A nanobody against a DUF4327 family protein

The surface covered by this nanobody lies on a DUF4327 family protein from Anthocerotibacteraceae and is built from both helices and loops.

Target sequence: MIQAVRFTLAEISNEARHFVERGRVARHQPLVMLAPFYSAAEWSGITQELICHDFCLHDPVCDLVAQEDWPND

Starting nanobody: QVQLQESGGGLVQAGGSLTLSCAVSGLTSSHTTNGWFRQAPGKEREFVAAIIRSDGSTYYTDSVKGRFTISRDNAKNTVFLQMNSLKPEDTAVYYCAAVAFSGSELARLPFIYSYWGQGTQVTVSS

A model of the two together, with the target as the first chain:
């Protein structure tokens, strides 16, 4: 079995990176904007996972997908 | 575990008033939005009202502006919907909802809400 229904933080981050690369969300949008890509049950679980790792739904998506787009100021 | 429980629904004559309550447990974030949605038979769930905990800002769908008032008692962790001048088209199951997010324009969108109550029936007779 590759994955259960719930998502780990790493899986959420990878999916968010994919959404950004495909133009489905912008890097500066708040994490709450990931909601339309999941069912209500998944979204409740994703919210909990993000909060458990000290993310806030106000945080921009780029905080979740790491610093790979930070080349230099 | 977050739980939301609506109460206060019932049958009321057109022109009457009703107050709905939503008891919220397990959600303590200061960055919270509480919302009320309603669903009539055969129709999609629609936004009614929302309140932002941090600044008390409120938002309403146009058809209820001036008639409905959303409020929150932070000490009791309870959200209210005061419904005045009720009309038969207000007949629906009313749901309270919550999310740990303080977003003004996004508060109208049902998909952002992480937690939902079971609903309470409001019936307005002509």
């Amino acid at each position: 079995m590759i994955q259960a229904v719930r998502f780990t933080l790493a899986e959420i981050s990878n999916e968010a990176r994919h959404f950004v690369e495909r133009g489905r969300v912008a890097r500066h949008q708040p994490l709450v904007m990931l909601a339309p890509f999941y069912s209500a049950a998944e979204w409740s679980g994703i919210t909990q996972e993000l909060i458990c790792h000290d993310f806030c739904l106000h945080d921009p998506v780029c905080d979740l997908v790491a610093q790979e787009d930070w080349p230099n100021d | 575990q977050v739980q939301l429980q609506e109460s206060g629904g019932g049958l009321v004559q057109a022109g009457g008033s009703l107050t709905l309550s939503c008891a919220v447990s397990g959600l303590t974030s200061s960055h919270t939005t509480n919302g009320w949605f309603r669903q009539a038979p055969g129709k999609e769930r629609e936004f009614v009202a929302a309140i932002i905990r941090s600044d008390g800002s409120t938002y309403y769908t146009d058809s209820v502006k001036g008639r409905f008032t959303i409020s929150r008692d932070n000490a009791k962790n309870t959200v209210f919907l005061q419904m005045n001048s009720l009309k038969p088209e207000d007949t629906a199951v009313y749901y309270c909802a919550a999310v740990a997010f303080s977003g003004s324009e996004l508060a109208r969108l049902p998909f952002i809400y992480s937690y939902w109550g079971q609903g309470t029936q409001v019936t307005v007779s002509s």

Residues are numbered sequentially along each chain, without an antibody numbering scheme. The target's helices contribute Val32, Met33, Ala35, Pro36, Trp43, Ser44, Thr47, Gln48 and Ile51, and its loops add Pro30, Cys56, Leu57 and His58. The nanobody meets this surface with two of its binding loops, CDR1 and especially CDR3. All structures and changes in binding described here come from computation, and none has been measured. Every replacement is in the nanobody, and each variant is made from and compared with the current lead, initially the starting design.

What does Phe101Tyr + Leu106Glu + Ser114Thr, all in CDR3, do to the starting design? Predicted affinity decreases, and the variant cannot be placed reliably on the target. Originally, Phe101 rests against the target's Pro30, Val32, Leu57 and His58, Leu106 grazes Val32 and Met33, and Ser114 contacts and hydrogen-bonds to Thr47. A charge beside nonpolar residues or an extra methyl at 114 could be costly, but the effects cannot be separated.

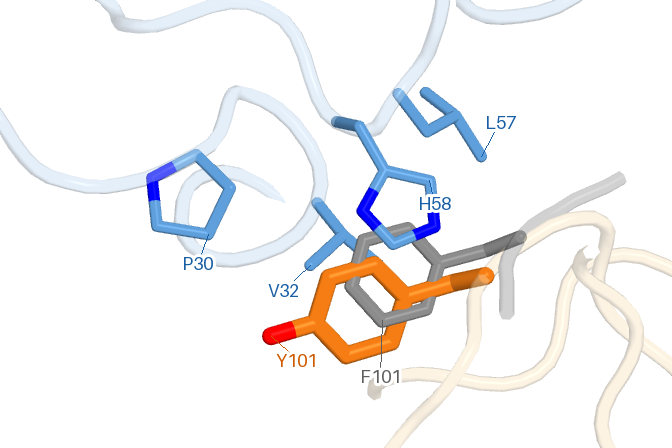
Phe101Tyr is shown with the target's Pro30, Val32, Leu57 and His58, with the old side chain gray, the new one orange and target residues blue. The close-ups each come from a single predicted structure, whose polar contacts are dashed; a bond that most other predictions lack is treated as absent in the text.

How does His31Arg + Phe101Tyr + Tyr115Phe, spanning CDR1 and CDR3, compare? Predicted binding is much stronger, and this variant becomes the current lead. His31 lay against the target's His58, and the longer arginine reaches Cys56 as well. Tyr101 keeps all the partners of the phenylalanine. Tyr115 only brushed the target's Ser44, Thr47 and Gln48, whereas Phe115, lacking the hydroxyl, settles onto Thr47 and Gln48. Closer packing at 31 and 115 may explain the gain, though no replacement can be credited individually.

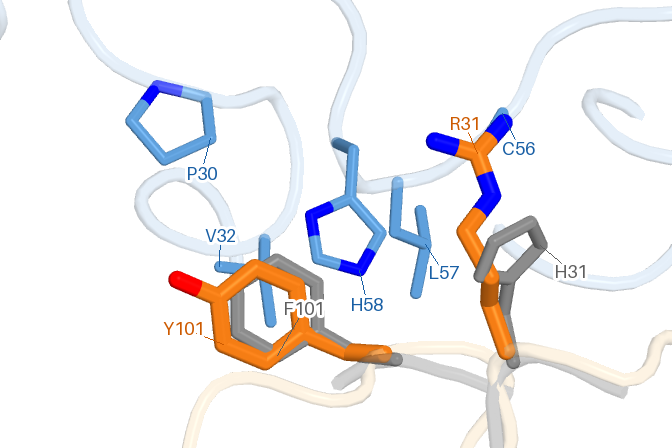
Phe101Tyr and His31Arg appear with the target's Pro30, Val32, Cys56, Leu57 and His58.

What follows from Leu27Ser + Tyr101Leu + Tyr113Val, the first in CDR1 and the others in CDR3? The modelled interface deteriorates sharply, leaving no dependable arrangement of the complex. In the lead, Leu27 and Tyr113 only skim the target's Ile51 and Trp43, respectively. Tyr101 has far more contact, so the loss of its flat ring is a plausible cause, although all three side chains shrink together.

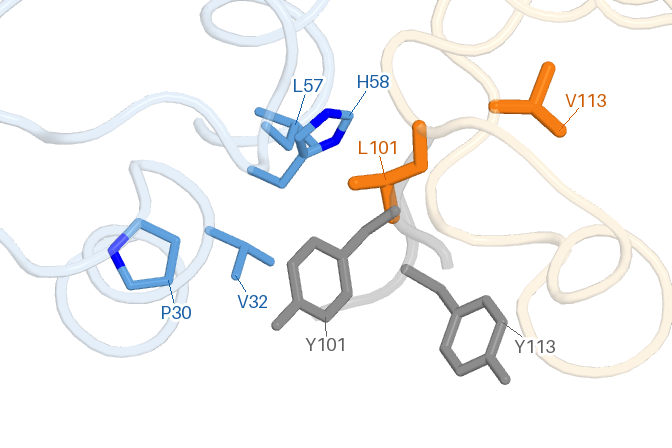
Tyr101Leu and Tyr113Val are drawn with the target's Pro30, Val32, Leu57 and His58.

What is the effect of Phe111Asn alone in CDR3? It is predicted to diminish binding. Phe111 lies against the target's Pro36, while asparagine makes only glancing contact with Ala35, Pro36 and Trp43. Aromatic rings pair well with proline, and a small polar amide probably cannot cover the same nonpolar surface.

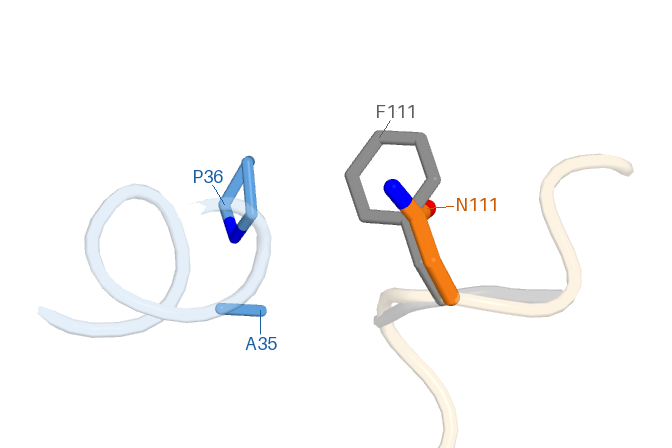
Phe111Asn is shown beside the target's Ala35 and Pro36.

How does CDR3 respond to Gly103Phe? Predicted affinity decreases greatly, and the nanobody's position becomes uncertain. Gly103 has only faint contact with the target's His58, which does little to explain so large an effect. Glycine permits backbone angles that other residues resist, so phenylalanine may distort the loop or simply lack room.

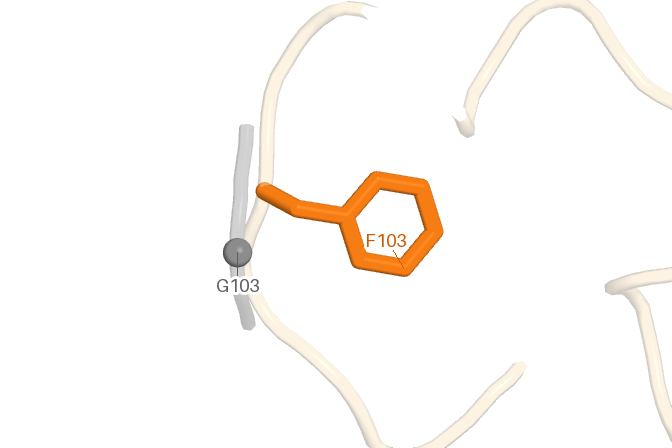
Gly103Phe is shown with no target residue near enough to be drawn.

What happens with Ser102Gly + Phe111Tyr + Ser114Gly in CDR3? Predicted binding is far weaker. Gly102 keeps the backbone hydrogen bond to the target's His58 but loses the one made by the serine side chain. Gly114 likewise keeps a backbone bond to the target's Ser44, while giving up hydrogen bonds to Trp43 and Thr47 and close contact with Thr47. Tyr111 retains the target's Pro36 and adds contact with Ala35 and a backbone hydrogen bond to Trp43. The lost serine interactions, perhaps together with a floppier loop, seem to outweigh those additions.

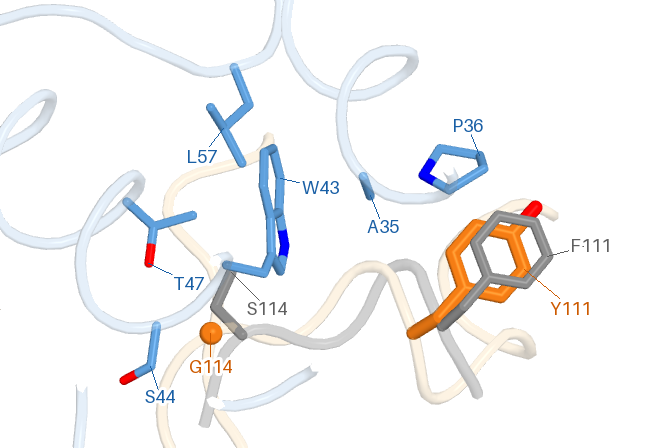
Ser114Gly and Phe111Tyr appear with the target's Ala35, Pro36, Trp43, Ser44, Thr47 and Leu57.

Where does Arg31Tyr + Tyr113Asp + Ser114Thr, across CDR1 and CDR3, leave the design? The modelled interface deteriorates badly, and no trustworthy placement emerges. The variant replaces the arginine lying along the target's Cys56 and His58, puts a charge near Trp43, and adds a branch to the serine that bonds with Trp43 and Thr47. Both variants containing Thr114 have lower predicted affinity, which suggests crowding there, but neither isolates it.

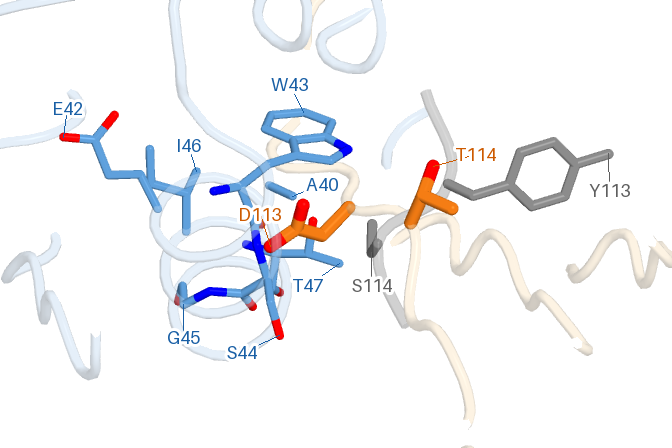
Ser114Thr and Tyr113Asp, laid onto the earlier design's pose, are shown with the target's Ala40, Glu42, Trp43, Ser44, Gly45, Ile46 and Thr47.

What about Ser114Asn by itself in CDR3? Predicted affinity decreases steeply, and the binding geometry is left in doubt. Ser114 sits against the target's Thr47 and hydrogen-bonds to Trp43, Ser44 and Thr47. Asparagine can form hydrogen bonds too, but it is larger and holds its polar atoms farther out. With the threonine and glycine variants, this suggests a site that needs both serine's small size and its hydroxyl.

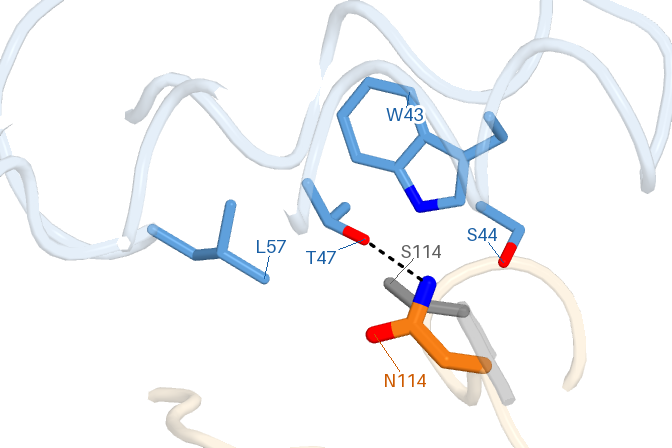
Ser114Asn is drawn among the target's Trp43, Ser44, Thr47 and Leu57.

How does Tyr101Lys + Tyr113Trp + Phe115Asn in CDR3 fare? The combination is predicted to diminish binding severely, with no convincing fit to the target. It removes the ring at 101 from the target's Pro30, Val32, Leu57 and His58 and the ring at 115 from Thr47 and Gln48, while enlarging a residue that only grazed Trp43. Trading two aromatic contacts for charged or polar groups is a likely cost, though each replacement's share is unknown.

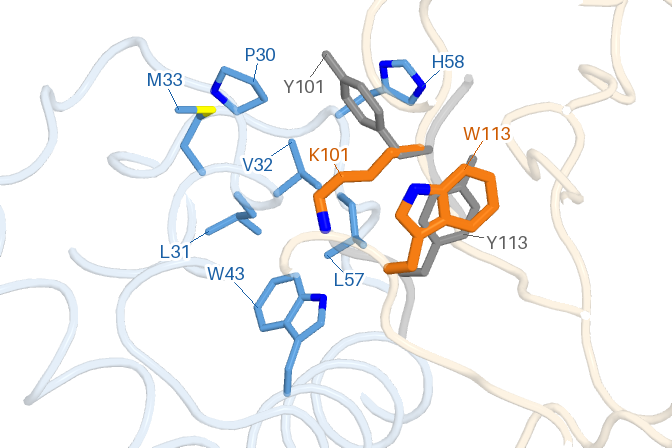
Tyr101Lys and Tyr113Trp, laid onto the earlier design's pose, appear with the target's Pro30, Leu31, Val32, Met33, Trp43, Leu57 and His58.

What does Leu27Tyr do in CDR1? Predicted binding is weaker. Tyrosine does press against the target's Ile51, which leucine only brushed, but the nanobody's Ile112 loses its contact with the target's Val32. The larger ring may shift how the nanobody sits, so that a gain in one place costs more in another.

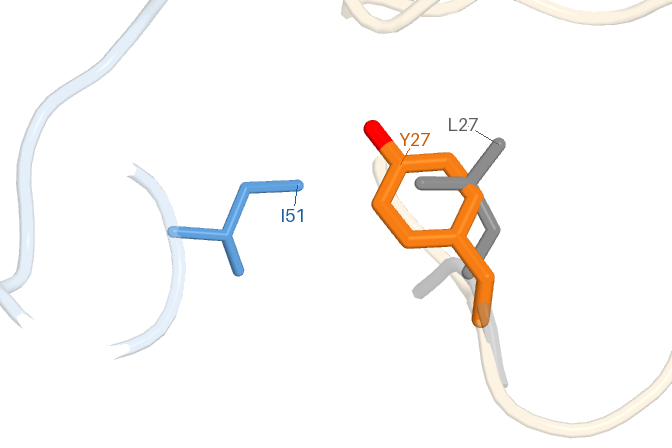
Leu27Tyr is shown next to the target's Ile51.

What comes of Val99Leu + Ser102His + Phe111Ile in CDR3? Predicted affinity decreases markedly, and the complex has no well-defined arrangement. Val99 is only lightly in touch with the target's Leu57, but Ser102 holds His58 through both backbone and side chain, and Phe111 covers Pro36. A bulky histidine may disrupt those hydrogen bonds, and isoleucine lacks a flat face for the proline. Either could contribute.

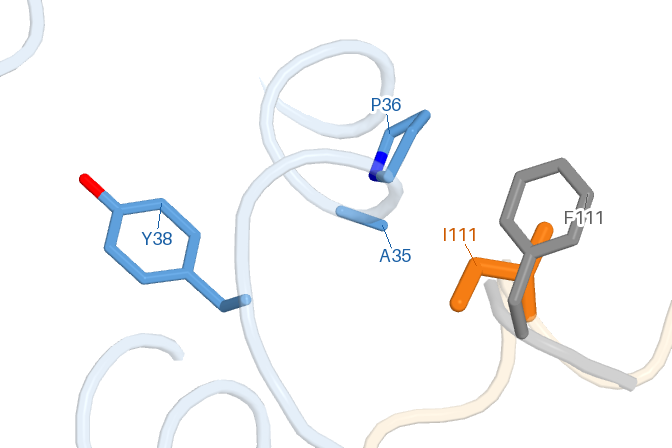
Phe111Ile, laid onto the earlier design's pose, is drawn with the target's Ala35, Pro36 and Tyr38.

How does Ala100Pro in CDR3 affect the design? It is predicted to boost binding, and the variant takes over as the current lead. Ala100 only skimmed the target's Ile51, Leu57 and His58, whereas proline nestles against Thr47, Ile51 and Leu57. Its compact nonpolar ring appears to fill space that alanine left open, and its restricted backbone may also steady the loop.

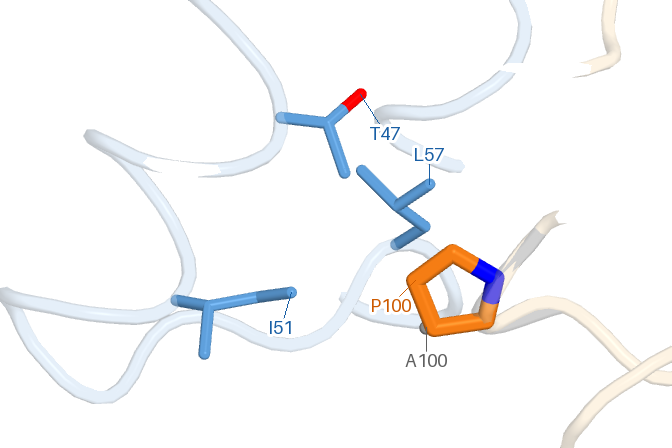
Ala100Pro is shown with the target's Thr47, Ile51 and Leu57.

What results from Ile112Asp in CDR3? Predicted binding is much weaker, and the nanobody finds no reliable position. Ile112 leans on the target's Val32 and makes a backbone hydrogen bond to Trp43. Aspartate could in principle keep that bond, so the likelier problem is replacing a hydrophobic contact with a charge that is costly to shield from water.

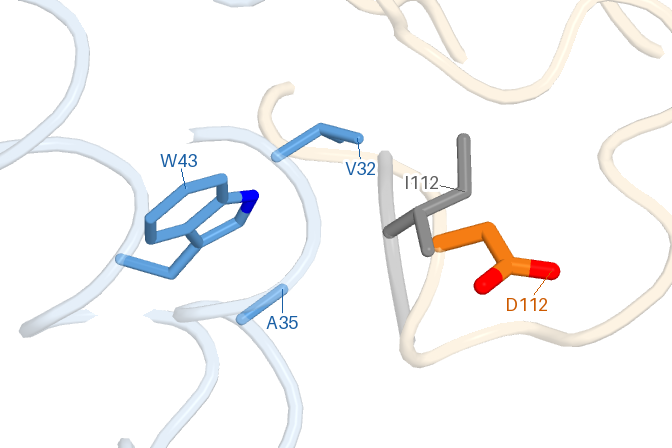
Ile112Asp, laid onto the earlier design's pose, appears with the target's Val32, Ala35 and Trp43.

What does Phe115Pro do in the same loop? The modelled interface deteriorates drastically, and the placement is doubtful. In the current lead, Phe115 spreads across the target's Ser44, Thr47 and Gln48. Proline is probably too short to cover this stretch of helix, and it may bend the backbone next to the nanobody's Ser114. A residue that suits position 100 need not suit another site.

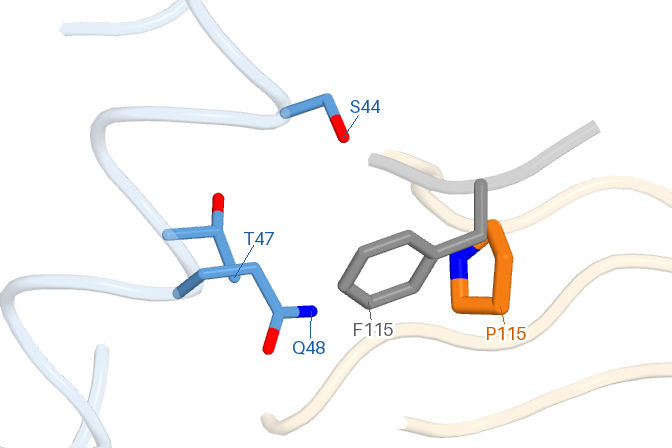
Phe115Pro is drawn beside the target's Ser44, Thr47 and Gln48.

How does Pro100Trp + Ser102Thr + Tyr113Phe in CDR3 compare with the lead? Predicted affinity decreases by a wide margin, and the model settles on no clear complex. Tryptophan may be too large for the space Pro100 fills against the target's Thr47, Ile51 and Leu57. Threonine also adds a methyl beside the hydrogen bonds to His58, while the change at 113 removes a hydroxyl from a residue with little contact. Crowding is plausible but is not tested separately.

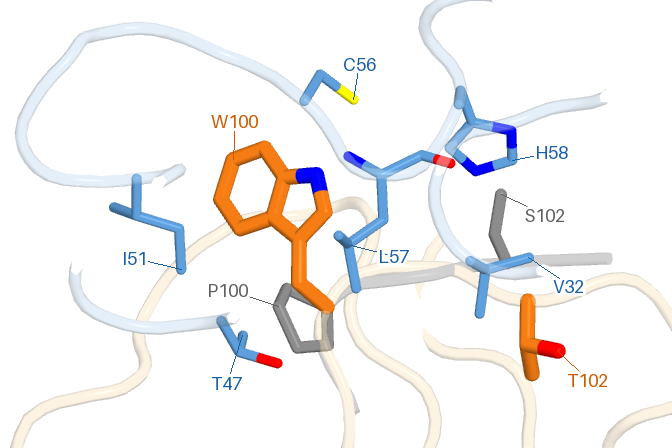
Pro100Trp and Ser102Thr, laid onto the earlier design's pose, are shown with the target's Val32, Thr47, Ile51, Cys56, Leu57 and His58.

What is the outcome of Val99Arg + Ile112Val + Phe115Ile in CDR3? These replacements are predicted to diminish binding greatly, leaving the nanobody's orientation unresolved. Arginine brings a long, charged chain near the target's Leu57, valine shortens the side chain that reaches Val32, and isoleucine removes the ring from Ser44, Thr47 and Gln48. Any of these may matter, since remaining hydrophobic does not guarantee the same fit.

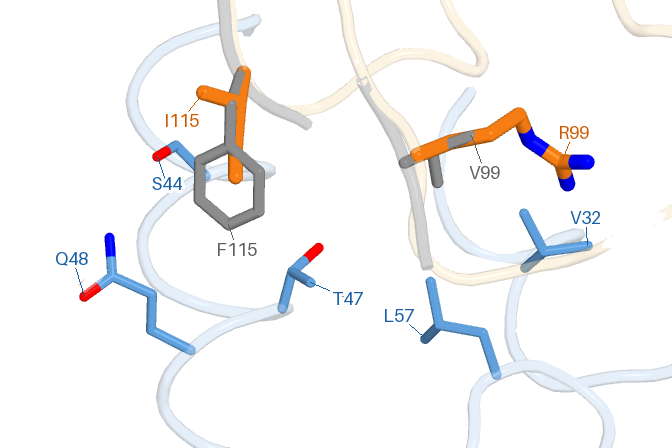
Phe115Ile and Val99Arg, laid onto the earlier design's pose, appear with the target's Val32, Ser44, Thr47, Gln48 and Leu57.

What does Tyr101Asp do on its own in CDR3? Predicted binding is far weaker, with no credible placement on the target. Tyr101 in this lead lies against the target's Val32, Leu57 and His58. Aspartate is short and charged, so it probably leaves the two hydrophobic residues poorly covered.

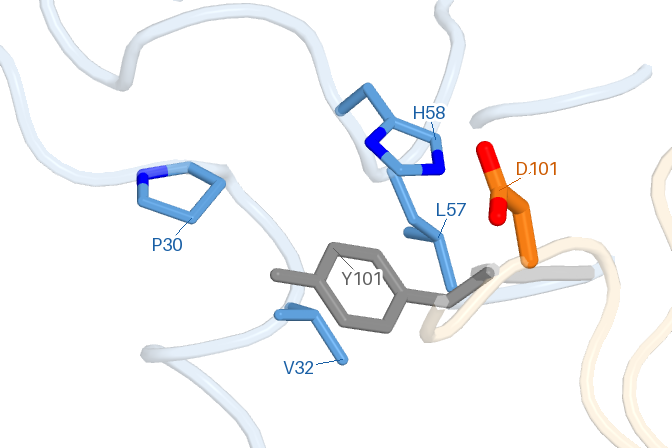
Tyr101Asp, laid onto the earlier design's pose, is drawn with the target's Pro30, Val32, Leu57 and His58.

And what about Tyr101His at the same position? Here too the modelled interface deteriorates sharply, and the arrangement is uncertain. Histidine keeps an aromatic ring, but one that is smaller and more polar than the tyrosine ring facing the target's Val32, Leu57 and His58. Considering phenylalanine, tyrosine, leucine, lysine, aspartate and histidine together, the site seems to prefer a ring that is both broad and largely nonpolar.

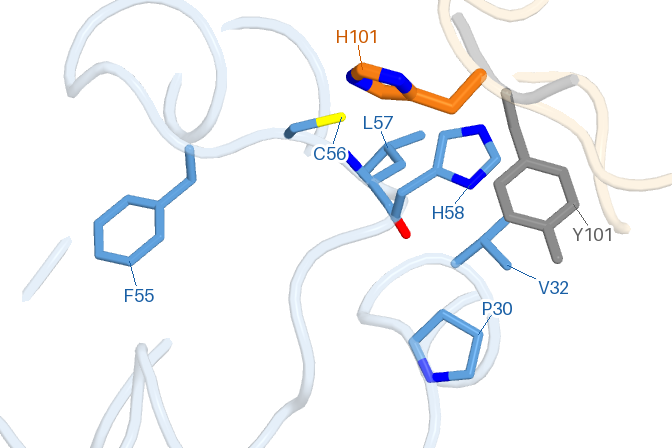
Tyr101His, laid onto the earlier design's pose, is shown with the target's Pro30, Val32, Phe55, Cys56, Leu57 and His58.

The best design overall carries His31Arg + Ala100Pro + Phe101Tyr + Tyr115Phe. Its predicted binding is much stronger than that of the starting nanobody, and its interface is modelled with confidence.

Final nanobody: QVQLQESGGGLVQAGGSLTLSCAVSGLTSSRTTNGWFRQAPGKEREFVAAIIRSDGSTYYTDSVKGRFTISRDNAKNTVFLQMNSLKPEDTAVYYCAAVPYSGSELARLPFIYSFWGQGTQVTVSS

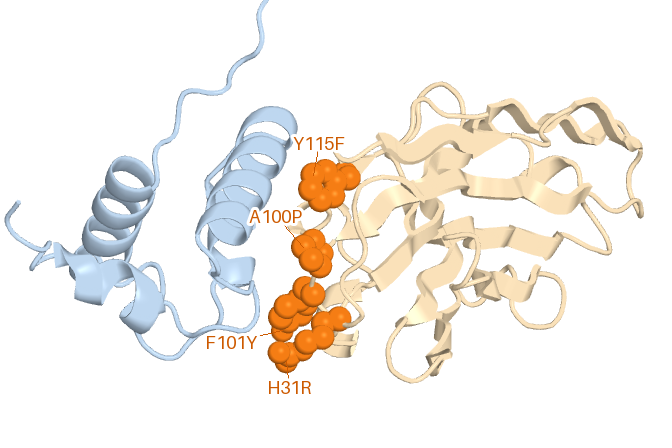
The whole final complex is shown with the target in pale blue, the nanobody in pale orange and the side chains that differ from the start as orange spheres.

For this target, the predictions favor a binder whose CDR3 combines closely fitted nonpolar side chains with small hydrogen-bonding ones. They favor proline at nanobody position 100 against the target's Thr47, Ile51 and Leu57, a six-membered aromatic ring at 101 against Val32, Leu57 and His58, and isoleucine at 112 against Val32. Phenylalanine suits 111, over the target's Pro36, and 115, over Ser44, Thr47 and Gln48. Serine is preferred at 114 for its bonds to the target's Trp43, Ser44 and Thr47. Serine at 102 and arginine at 31 both engage the target's His58, though their support comes only from combined replacements.

The predictions argue against charged or small polar side chains at the nonpolar contacts, against enlarging or removing the serine side chains, and against bulk at 103 or proline at 115. They also discourage tyrosine at 27, where a new contact comes with the loss of an existing one.